Q: The target is a DUF2059 domain-containing protein from Alphaproteobacteria.

Target sequence: MGSGLLKATVRLALASAALLVMTPVMAQTASPQDLTMGTNLSEADLQIMRADLRADKRKVTAETLDLTEAEAARFWPVYDRYIAELTVINNAKYALIKEYSEHFGSYNDAEATRFISRWLDVDVKADTLRKKYVPIVGKVLPGIKAASFFQIDRRLAMLINLGLSSQLPILQLQGAK

Starting binder: SKKLTQEQFDKFLKKSEKRLKKEGFTDENIEIILDAVRKIVEEIGLDTLTEDDLEYLEALVAALKLTVIVIHGAKPNP

Co-folded model of the target and the binder:
């Protein structure tokens, strides 16, 4: 209970205005001033918040998936590898969101088609990764629990993607006032 | 599991607001996050959610924090 809340508080303070007072990190790694300056600041804040999201996903998974001690000991290393690979795939998604926020209003048809194709490519890669892990998780969990894990993980992914996309007006609206 | 009530959802939003303030988010960004949560829950339908779904809504808030950082931290040129 307390460790999850403490982690979220520390990460938010690091990514927010409170970063200036909460982090021991110096100027070249994660100082608040570095975090507020240009590209390095946005990237460092992004990575901290992505770690916070991963921690929340892990917490929901742990609280929902009913694992024995033996099952948990075998499952969590597999889960952590899966999340590490998914994190790399999702790097492109956040880059697309940033690009969209900067260019909305000036997309032409070719750019719009390229944007949505690149977004869908991320979704395809993420689901391809999930399929890869079905037999891998199946080696460490009974089939019903393995399927249940992917149901939980997909529910999280769908909700998170709805949250992200809710902040991106559809391209048809870029000329509207 | 029991359906999520409007009172429980409102309490979740108020707790989230207090937490976001303590974490240093501006009032503007907090309103962006909470308005998105309200809209999403309205789209899903509160009557389709249960008390267990509050944990999933925590993940949604975390994702919306990311959106705020990505969009506002990289601010489009005015």
């Amino acid at each position: 209970m307390g460790s999850g809340l403490l982690k979220a508080t520390v990460r938010l303070a690091l990514a927010s205005a409170a970063l200036l007072v909460m982090t021991p990190v110096m100027a070249q790694t994660a100082s608040p001033q570095d975090l507020t300056m240009g590209t390095n600041l946005s990237e460092a804040d992004l990575q901290i918040m992505r770690a916070d999201l991963r921690a929340d996903k892990r917490k929901v998974t742990a609280e929902t998936l009913d694992l024995t001690e033996a099952e948990a000991a075998r499952f969590w290393p597999v889960y952590d590898r899966y999340i590490a690979e998914l994190t790399v795939i999702n790097n492109a998604k956040y880059a697309l969101i940033k690009e969209y926020s900067e260019h909305f209003g000036s997309y032409n048809d070719a750019e719009a088609t390229r944007f949505i194709s690149r977004w869908l490519d991320v979704d395809v890669k993420a689901d391809t990764l999930r399929k890869k892990y079905v037999p891998i998780v199946g080696k460490v969990l009974p089939g019903i629990k393995a399927a249940s894990f992917f149901q939980i993980d997909r529910r999280l992914a769908m909700l998170i993607n709805l949250g992200l996309s809710s902040q991106l007006p559809i391209l048809q609206l870029q000329g509207a006032k | 599991s029991k359906k999520l009530t409007q009172e429980q959802f409102d309490k979740f939003l108020k707790k989230s607001e207090k937490r976001l303030k303590k974490e240093g988010f501006t009032d503007e960004n907090i309103e962006i996050i909470l308005d998105a949560v309200r809209k999403i829950v309205e789209e899903i339908g509160l009557d389709t959610l249960t008390e267990d779904d509050l944990e999933y809504l925590e993940a949604l808030v975390a994702a919306l924090k990311l959106t705020v950082i990505v969009i506002h931290g990289a601010k489009p040129n005015p």

A: All structures and outcomes here are computed predictions, not laboratory measurements.

Q: The first trial mutates the binder: A to S at position 36, E to D at 55 and L to E at 64. What happens?

A: Predicted binding is essentially unchanged, so the starting design remains the incumbent, the best so far. Binder E64 hydrogen-bonds to target S166, and binder T67 to the backbone of target G163 and L164. However, position 64 stops touching target Q167, and D55 keeps a negative charge near target E63.

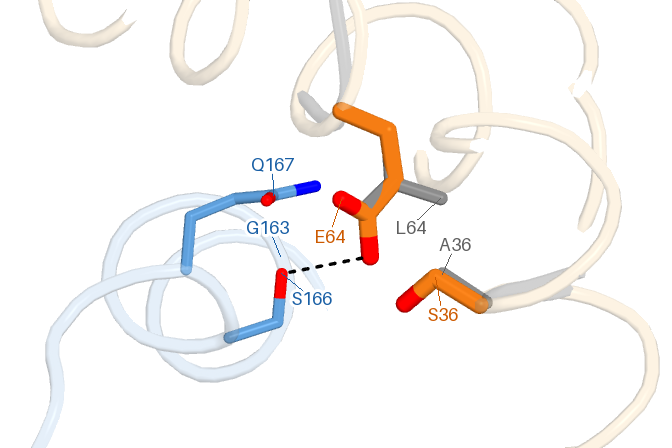
Mutations to E64 and S36 by target G163, S166 and Q167, with old side chains gray, new ones orange and target residues blue. The close-ups each come from a single predicted structure, whose polar contacts are dashed; the text goes by what most predictions agree on, which may be fewer bonds.

Q: What about I to V at position 40?

A: Predicted affinity is about the same, and the incumbent stays. Either side chain reaches target L162 from the binder's second helix, suggesting the extra carbon is dispensable.

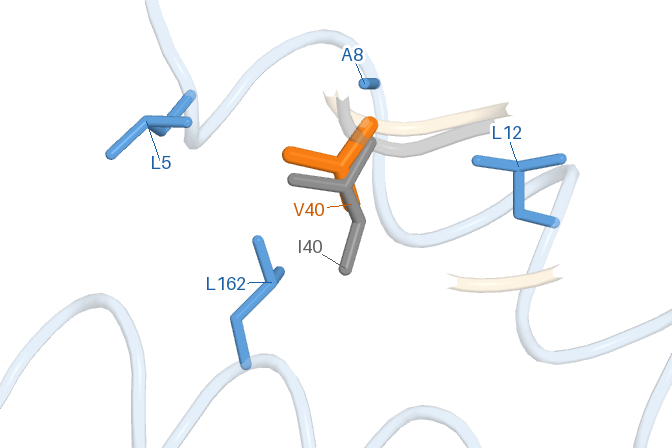
I to V at position 40, with target L12 and L162.

Q: And E to S at position 23 with E to L at 58?

A: Predicted binding is greatly reduced, with no reliable placement of the binder. In the incumbent, E23 has no stable partner and E58 only grazes target D56, so the contacts do not explain the loss.

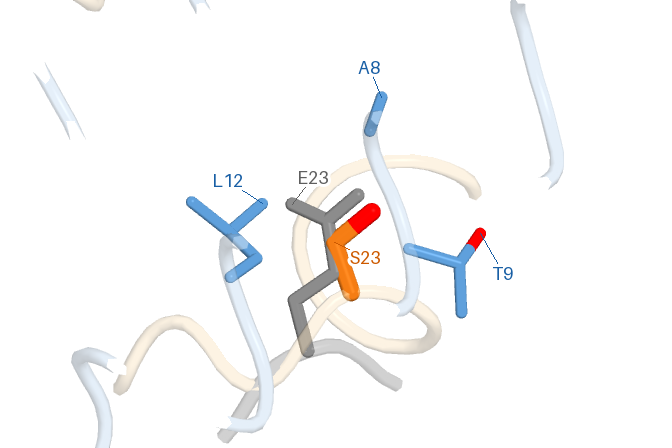
E to S at position 23, with target A8, T9 and L12.

Q: How about E to V at position 43, D to Y at 53 and E to V at 55?

A: Predicted affinity holds level, so none is kept. Binder V55 rests against target V60, removing the like charge near target E63, while binder Y53 trades a salt bridge with target R155 for packing. These effects may cancel. Position 43 stays unengaged.

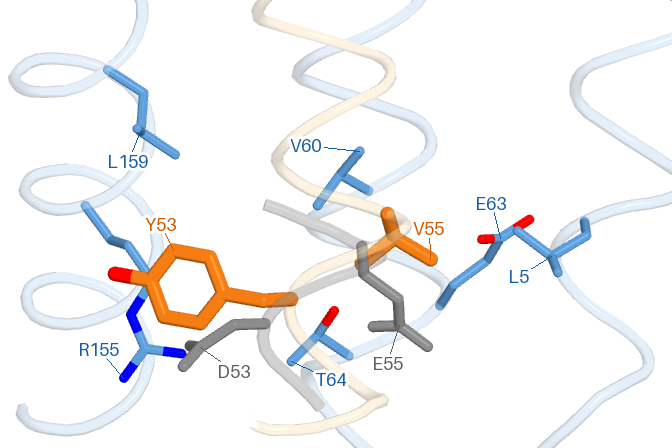
Mutations to Y53 and V55, with target V60, E63 and R155.

Q: What does L to T at position 64 do?

A: Predicted binding is improved, making this the incumbent. Leucine lies against target G163 and Q167, whereas threonine only brushes G163 and S166. The smaller residue may let the binder's third helix settle differently: its Y56 gains contact with target I152 and L159, and its A59 with target I160, though its L66 leaves target L53.

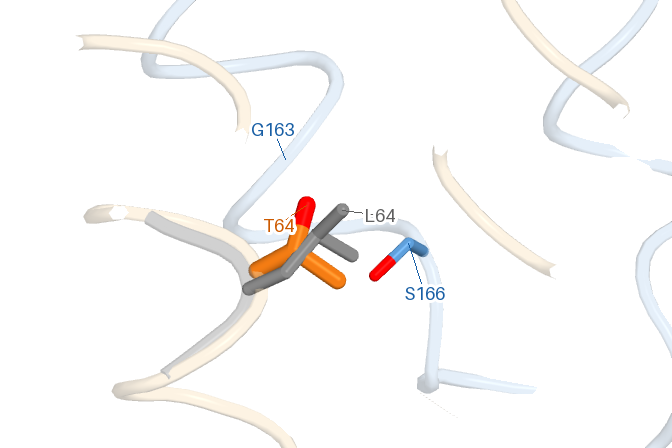
L to T at position 64, with target G163 and S166.

Q: What comes of T to W at position 67 with I to H at 71?

A: Predicted affinity is far lower, and no dependable complex emerges. Binder T67 sits against target L164 and Q167, and binder I71 against target S101, Q167 and L168. Tryptophan may be too bulky or histidine too polar; this trial cannot separate them.

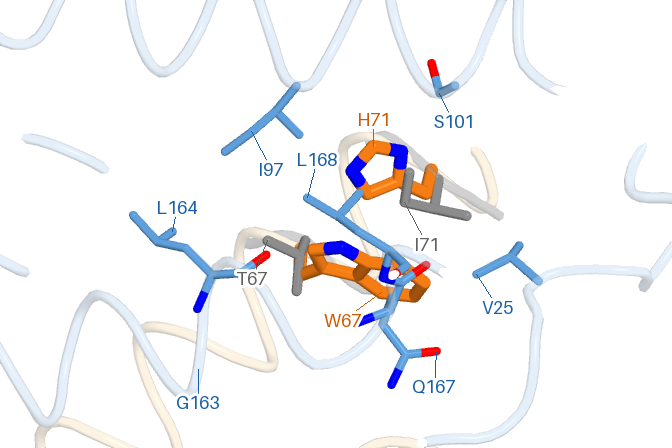
Mutations to W67 and H71, with target S101, L164, Q167 and L168.

Q: And Y to E at position 56?

A: Predicted binding is sharply reduced, leaving the binder's placement uncertain. The tyrosine nestles among target V60, I152, R155, L156 and L159. A carboxylate probably suits this mostly hydrophobic patch poorly, despite the arginine.

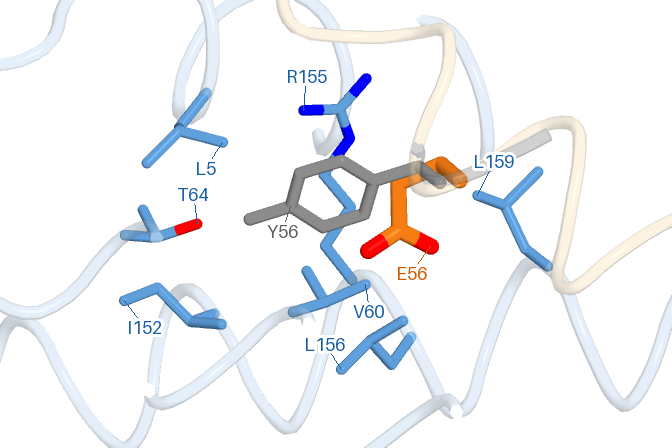
Y to E at position 56, with target V60, I152, R155, L156 and L159.

Q: How does I to F at position 32 fare?

A: Predicted affinity is much lower, without a trustworthy bound structure. Binder I32 only skims target Q167, which explains little. The larger ring might disturb the binder's own helix packing.

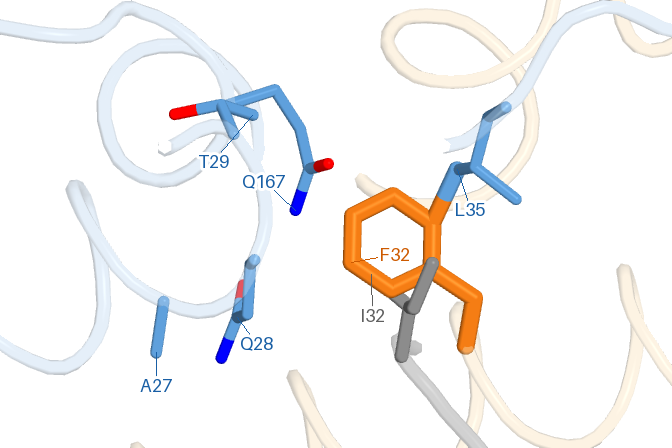
I to F at position 32, with target L35 and Q167.

Q: What about P to A at position 78?

A: Predicted binding is effectively unchanged, and proline stays. Neither residue at the binder's tail makes lasting contact with the target.

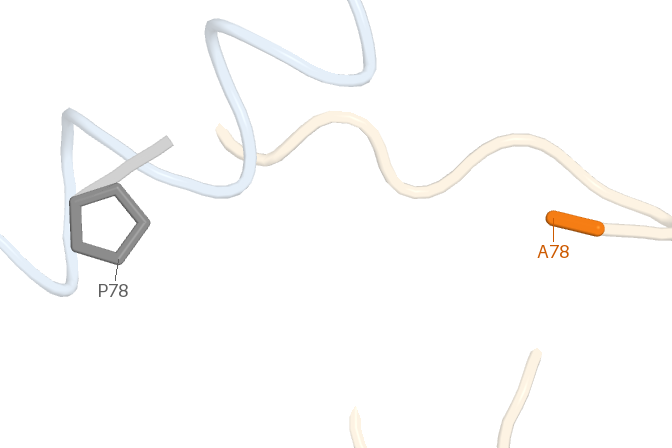
P to A at position 78, with no target residue close enough to draw.

Q: And Y to Q at position 56?

A: Predicted affinity is far lower, with no clear binding arrangement. Glutamine is neutral, so charge alone cannot explain the losses here. The patch around target L156 and L159 seems to need tyrosine's broad ring.

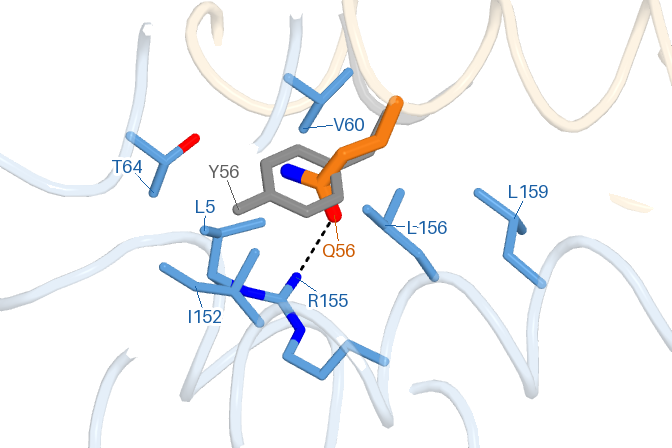
Y to Q at position 56, with target R155, L156 and L159.

Q: What follows from E to D at position 55, Y to D at 56 and T to L at 64?

A: Predicted binding is greatly reduced, and the complex is uncertain. D55 and L64 each appear in earlier designs without such a collapse, so losing the ring against the target's hydrophobic patch is the likeliest cause, though it is not isolated here.

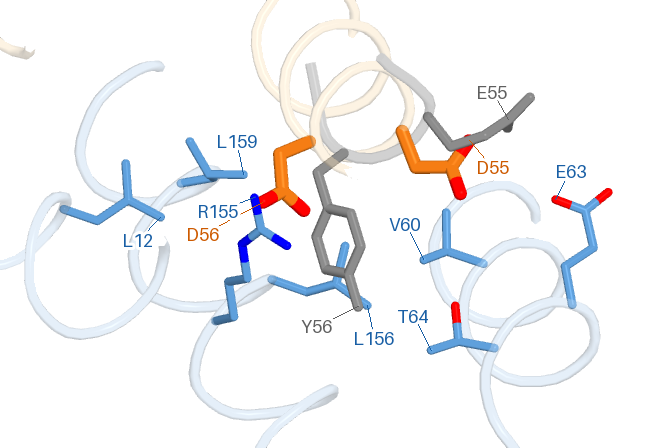
Mutations to D55 and D56, with target V60, E63 and R155.

Q: What does L to D at position 66 do?

A: It makes predicted affinity much lower, with no reliable fit. Binder L66 lies among target L46, M49, R50 and Y94. Aspartate offers less nonpolar surface, and burying its charge there is probably costly.

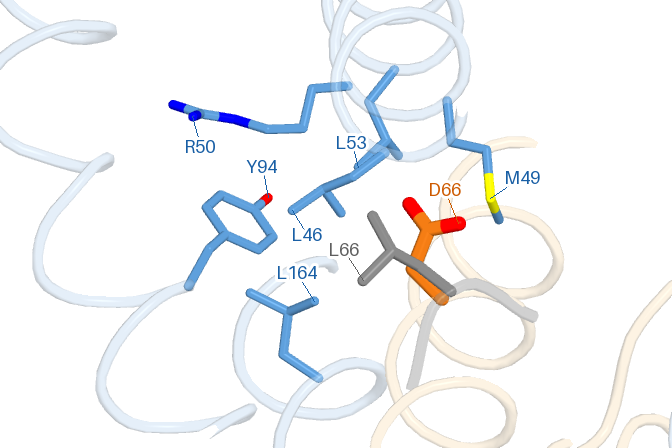
L to D at position 66, with target L46, M49, R50 and Y94.

Q: How about I to L at position 32, T to V at 48 and V to D at 70?

A: Predicted binding is severely reduced, and the binder cannot be placed with confidence. Its V70 normally meets target I97 and K98, while its I32 and T48 make little or no contact. Aspartate is the natural suspect, but position 32 has also been sensitive.

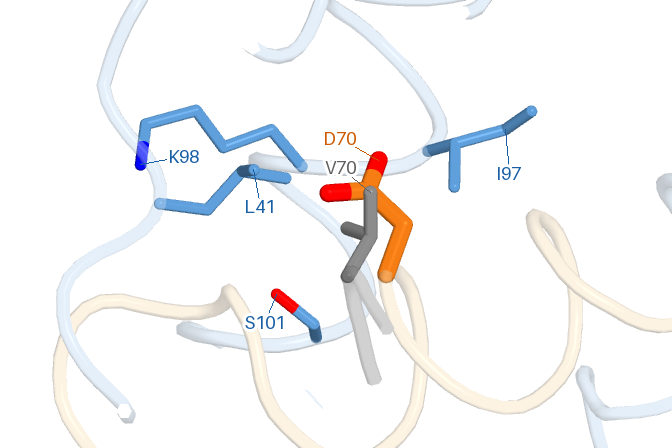
V to D at position 70, with target I97 and K98.

Q: And I to L at position 69 with V to I at 70?

A: Predicted affinity is higher, and both join the incumbent. Binder L69 retains contact with target M49, and binder I70 with target I97 and K98. A better hydrophobic fit is plausible, but the contacts do not show why: some disappear, including binder D53's salt bridge to target R155.

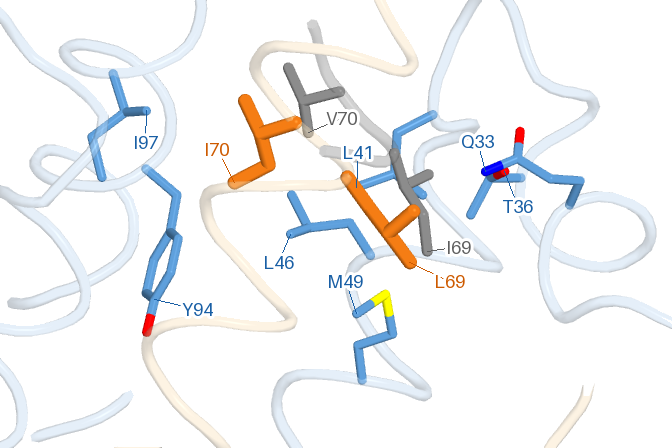
Mutations to L69 and I70, with target L41, M49 and I97.

Q: What about I to S at position 44, L to N at 60 and A to S at 63?

A: Predicted binding is far weaker, with no credible docking. Binder I44 touches target A8, binder L60 meets target L159 and L162, and binder A63 tucks against target I160, G163 and L164. Making them all polar likely spoils hydrophobic packing, though no single mutation can be blamed.

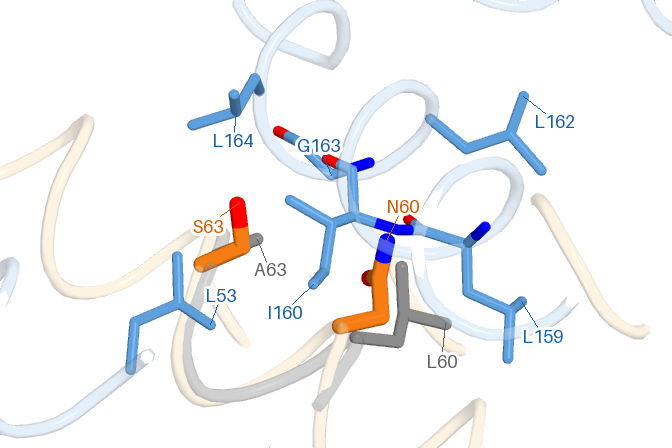
Mutations to N60 and S63, with target L159, I160, L162 and L164.

Q: What happens with E to D at position 43, L to I at 66 and P to N at 76?

A: Predicted binding is improved, and all three carry forward. Binder I66 keeps target M49 and Y94 and exchanges L53 for R50. The binder's D53 regains its salt bridge, while position 43 loses target L12 and position 76 remains free. Which mutation helps is unresolved.

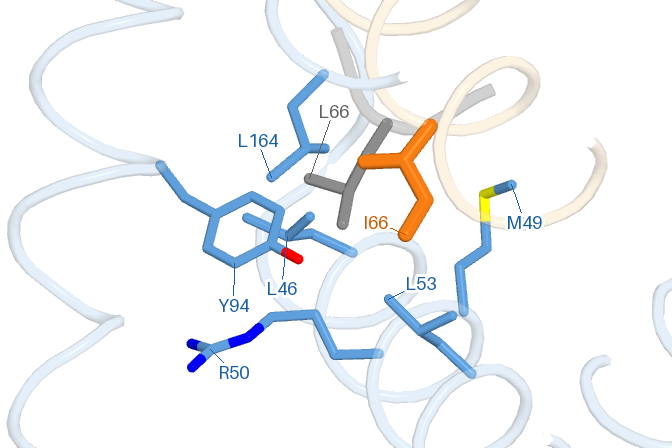
L to I at position 66, with target M49, R50, L53 and Y94.

Q: And A to V at position 59, T to V at 64 and K to A at 65?

A: Predicted affinity is lower, so the incumbent stands. Binder V59 adds contact with target D56, K57 and L156, and binder V64 presses on target G163. Yet binder A65 nearly loses target M49, and binder H72 loses its hydrogen bond to target Q167. Such losses may outweigh the added packing and new salt bridges elsewhere.

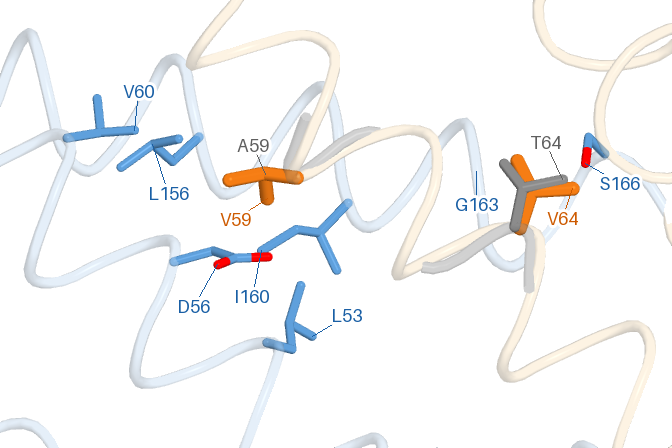
Mutations to V59 and V64, with target D56, L156, I160 and G163.

Q: How does D to E at position 47 fare?

A: Predicted binding is practically unchanged, so aspartate remains. Neither version of this binder loop residue steadily engages the target.

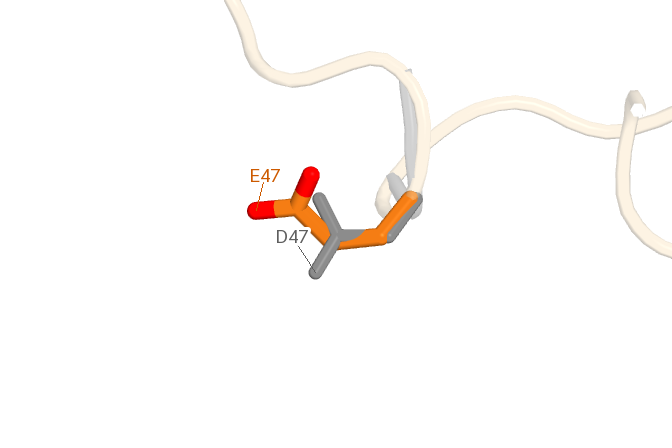
D to E at position 47, with no target residue close enough to draw.

Q: Which design is best overall?

A: The incumbent carrying D43, T64, I66, L69, I70 and N76, with a confidently modelled interface and much higher predicted affinity than the start.

Its sequence: SKKLTQEQFDKFLKKSEKRLKKEGFTDENIEIILDAVRKIVEDIGLDTLTEDDLEYLEALVAATKITVLIIHGAKNNP

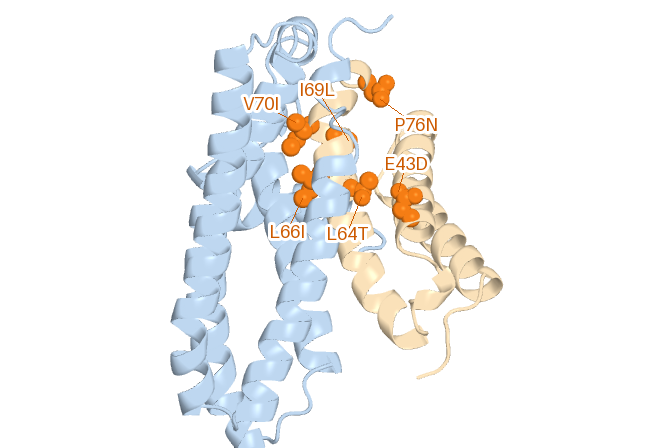
The final complex, with the target pale blue, the binder pale orange and mutated side chains as orange spheres.

Q: What does this target want from a binder?

A: The predictions favor a largely hydrophobic face on the binder's third helix. That means tyrosine at 56 against the patch around target L156, leucine at 60 and a small alanine at 63. Branched nonpolar residues suit 66, 69, 70 and 71, along target M49, Y94, I97 and L168. Threonine is preferred to leucine at 64.

Polar contacts complete the modelled interface: binder D53 pairs with target R155, binder T67 hydrogen-bonds to the backbone of target L164, and binder H72 to target Q167.

The predictions disfavor glutamate or glutamine at 56, aspartate at 66 and phenylalanine at 32. Combined mutations also suggest caution with polar replacements at 60, 63, 70 and 71, bulk at 67, and replacing E23 and E58 together.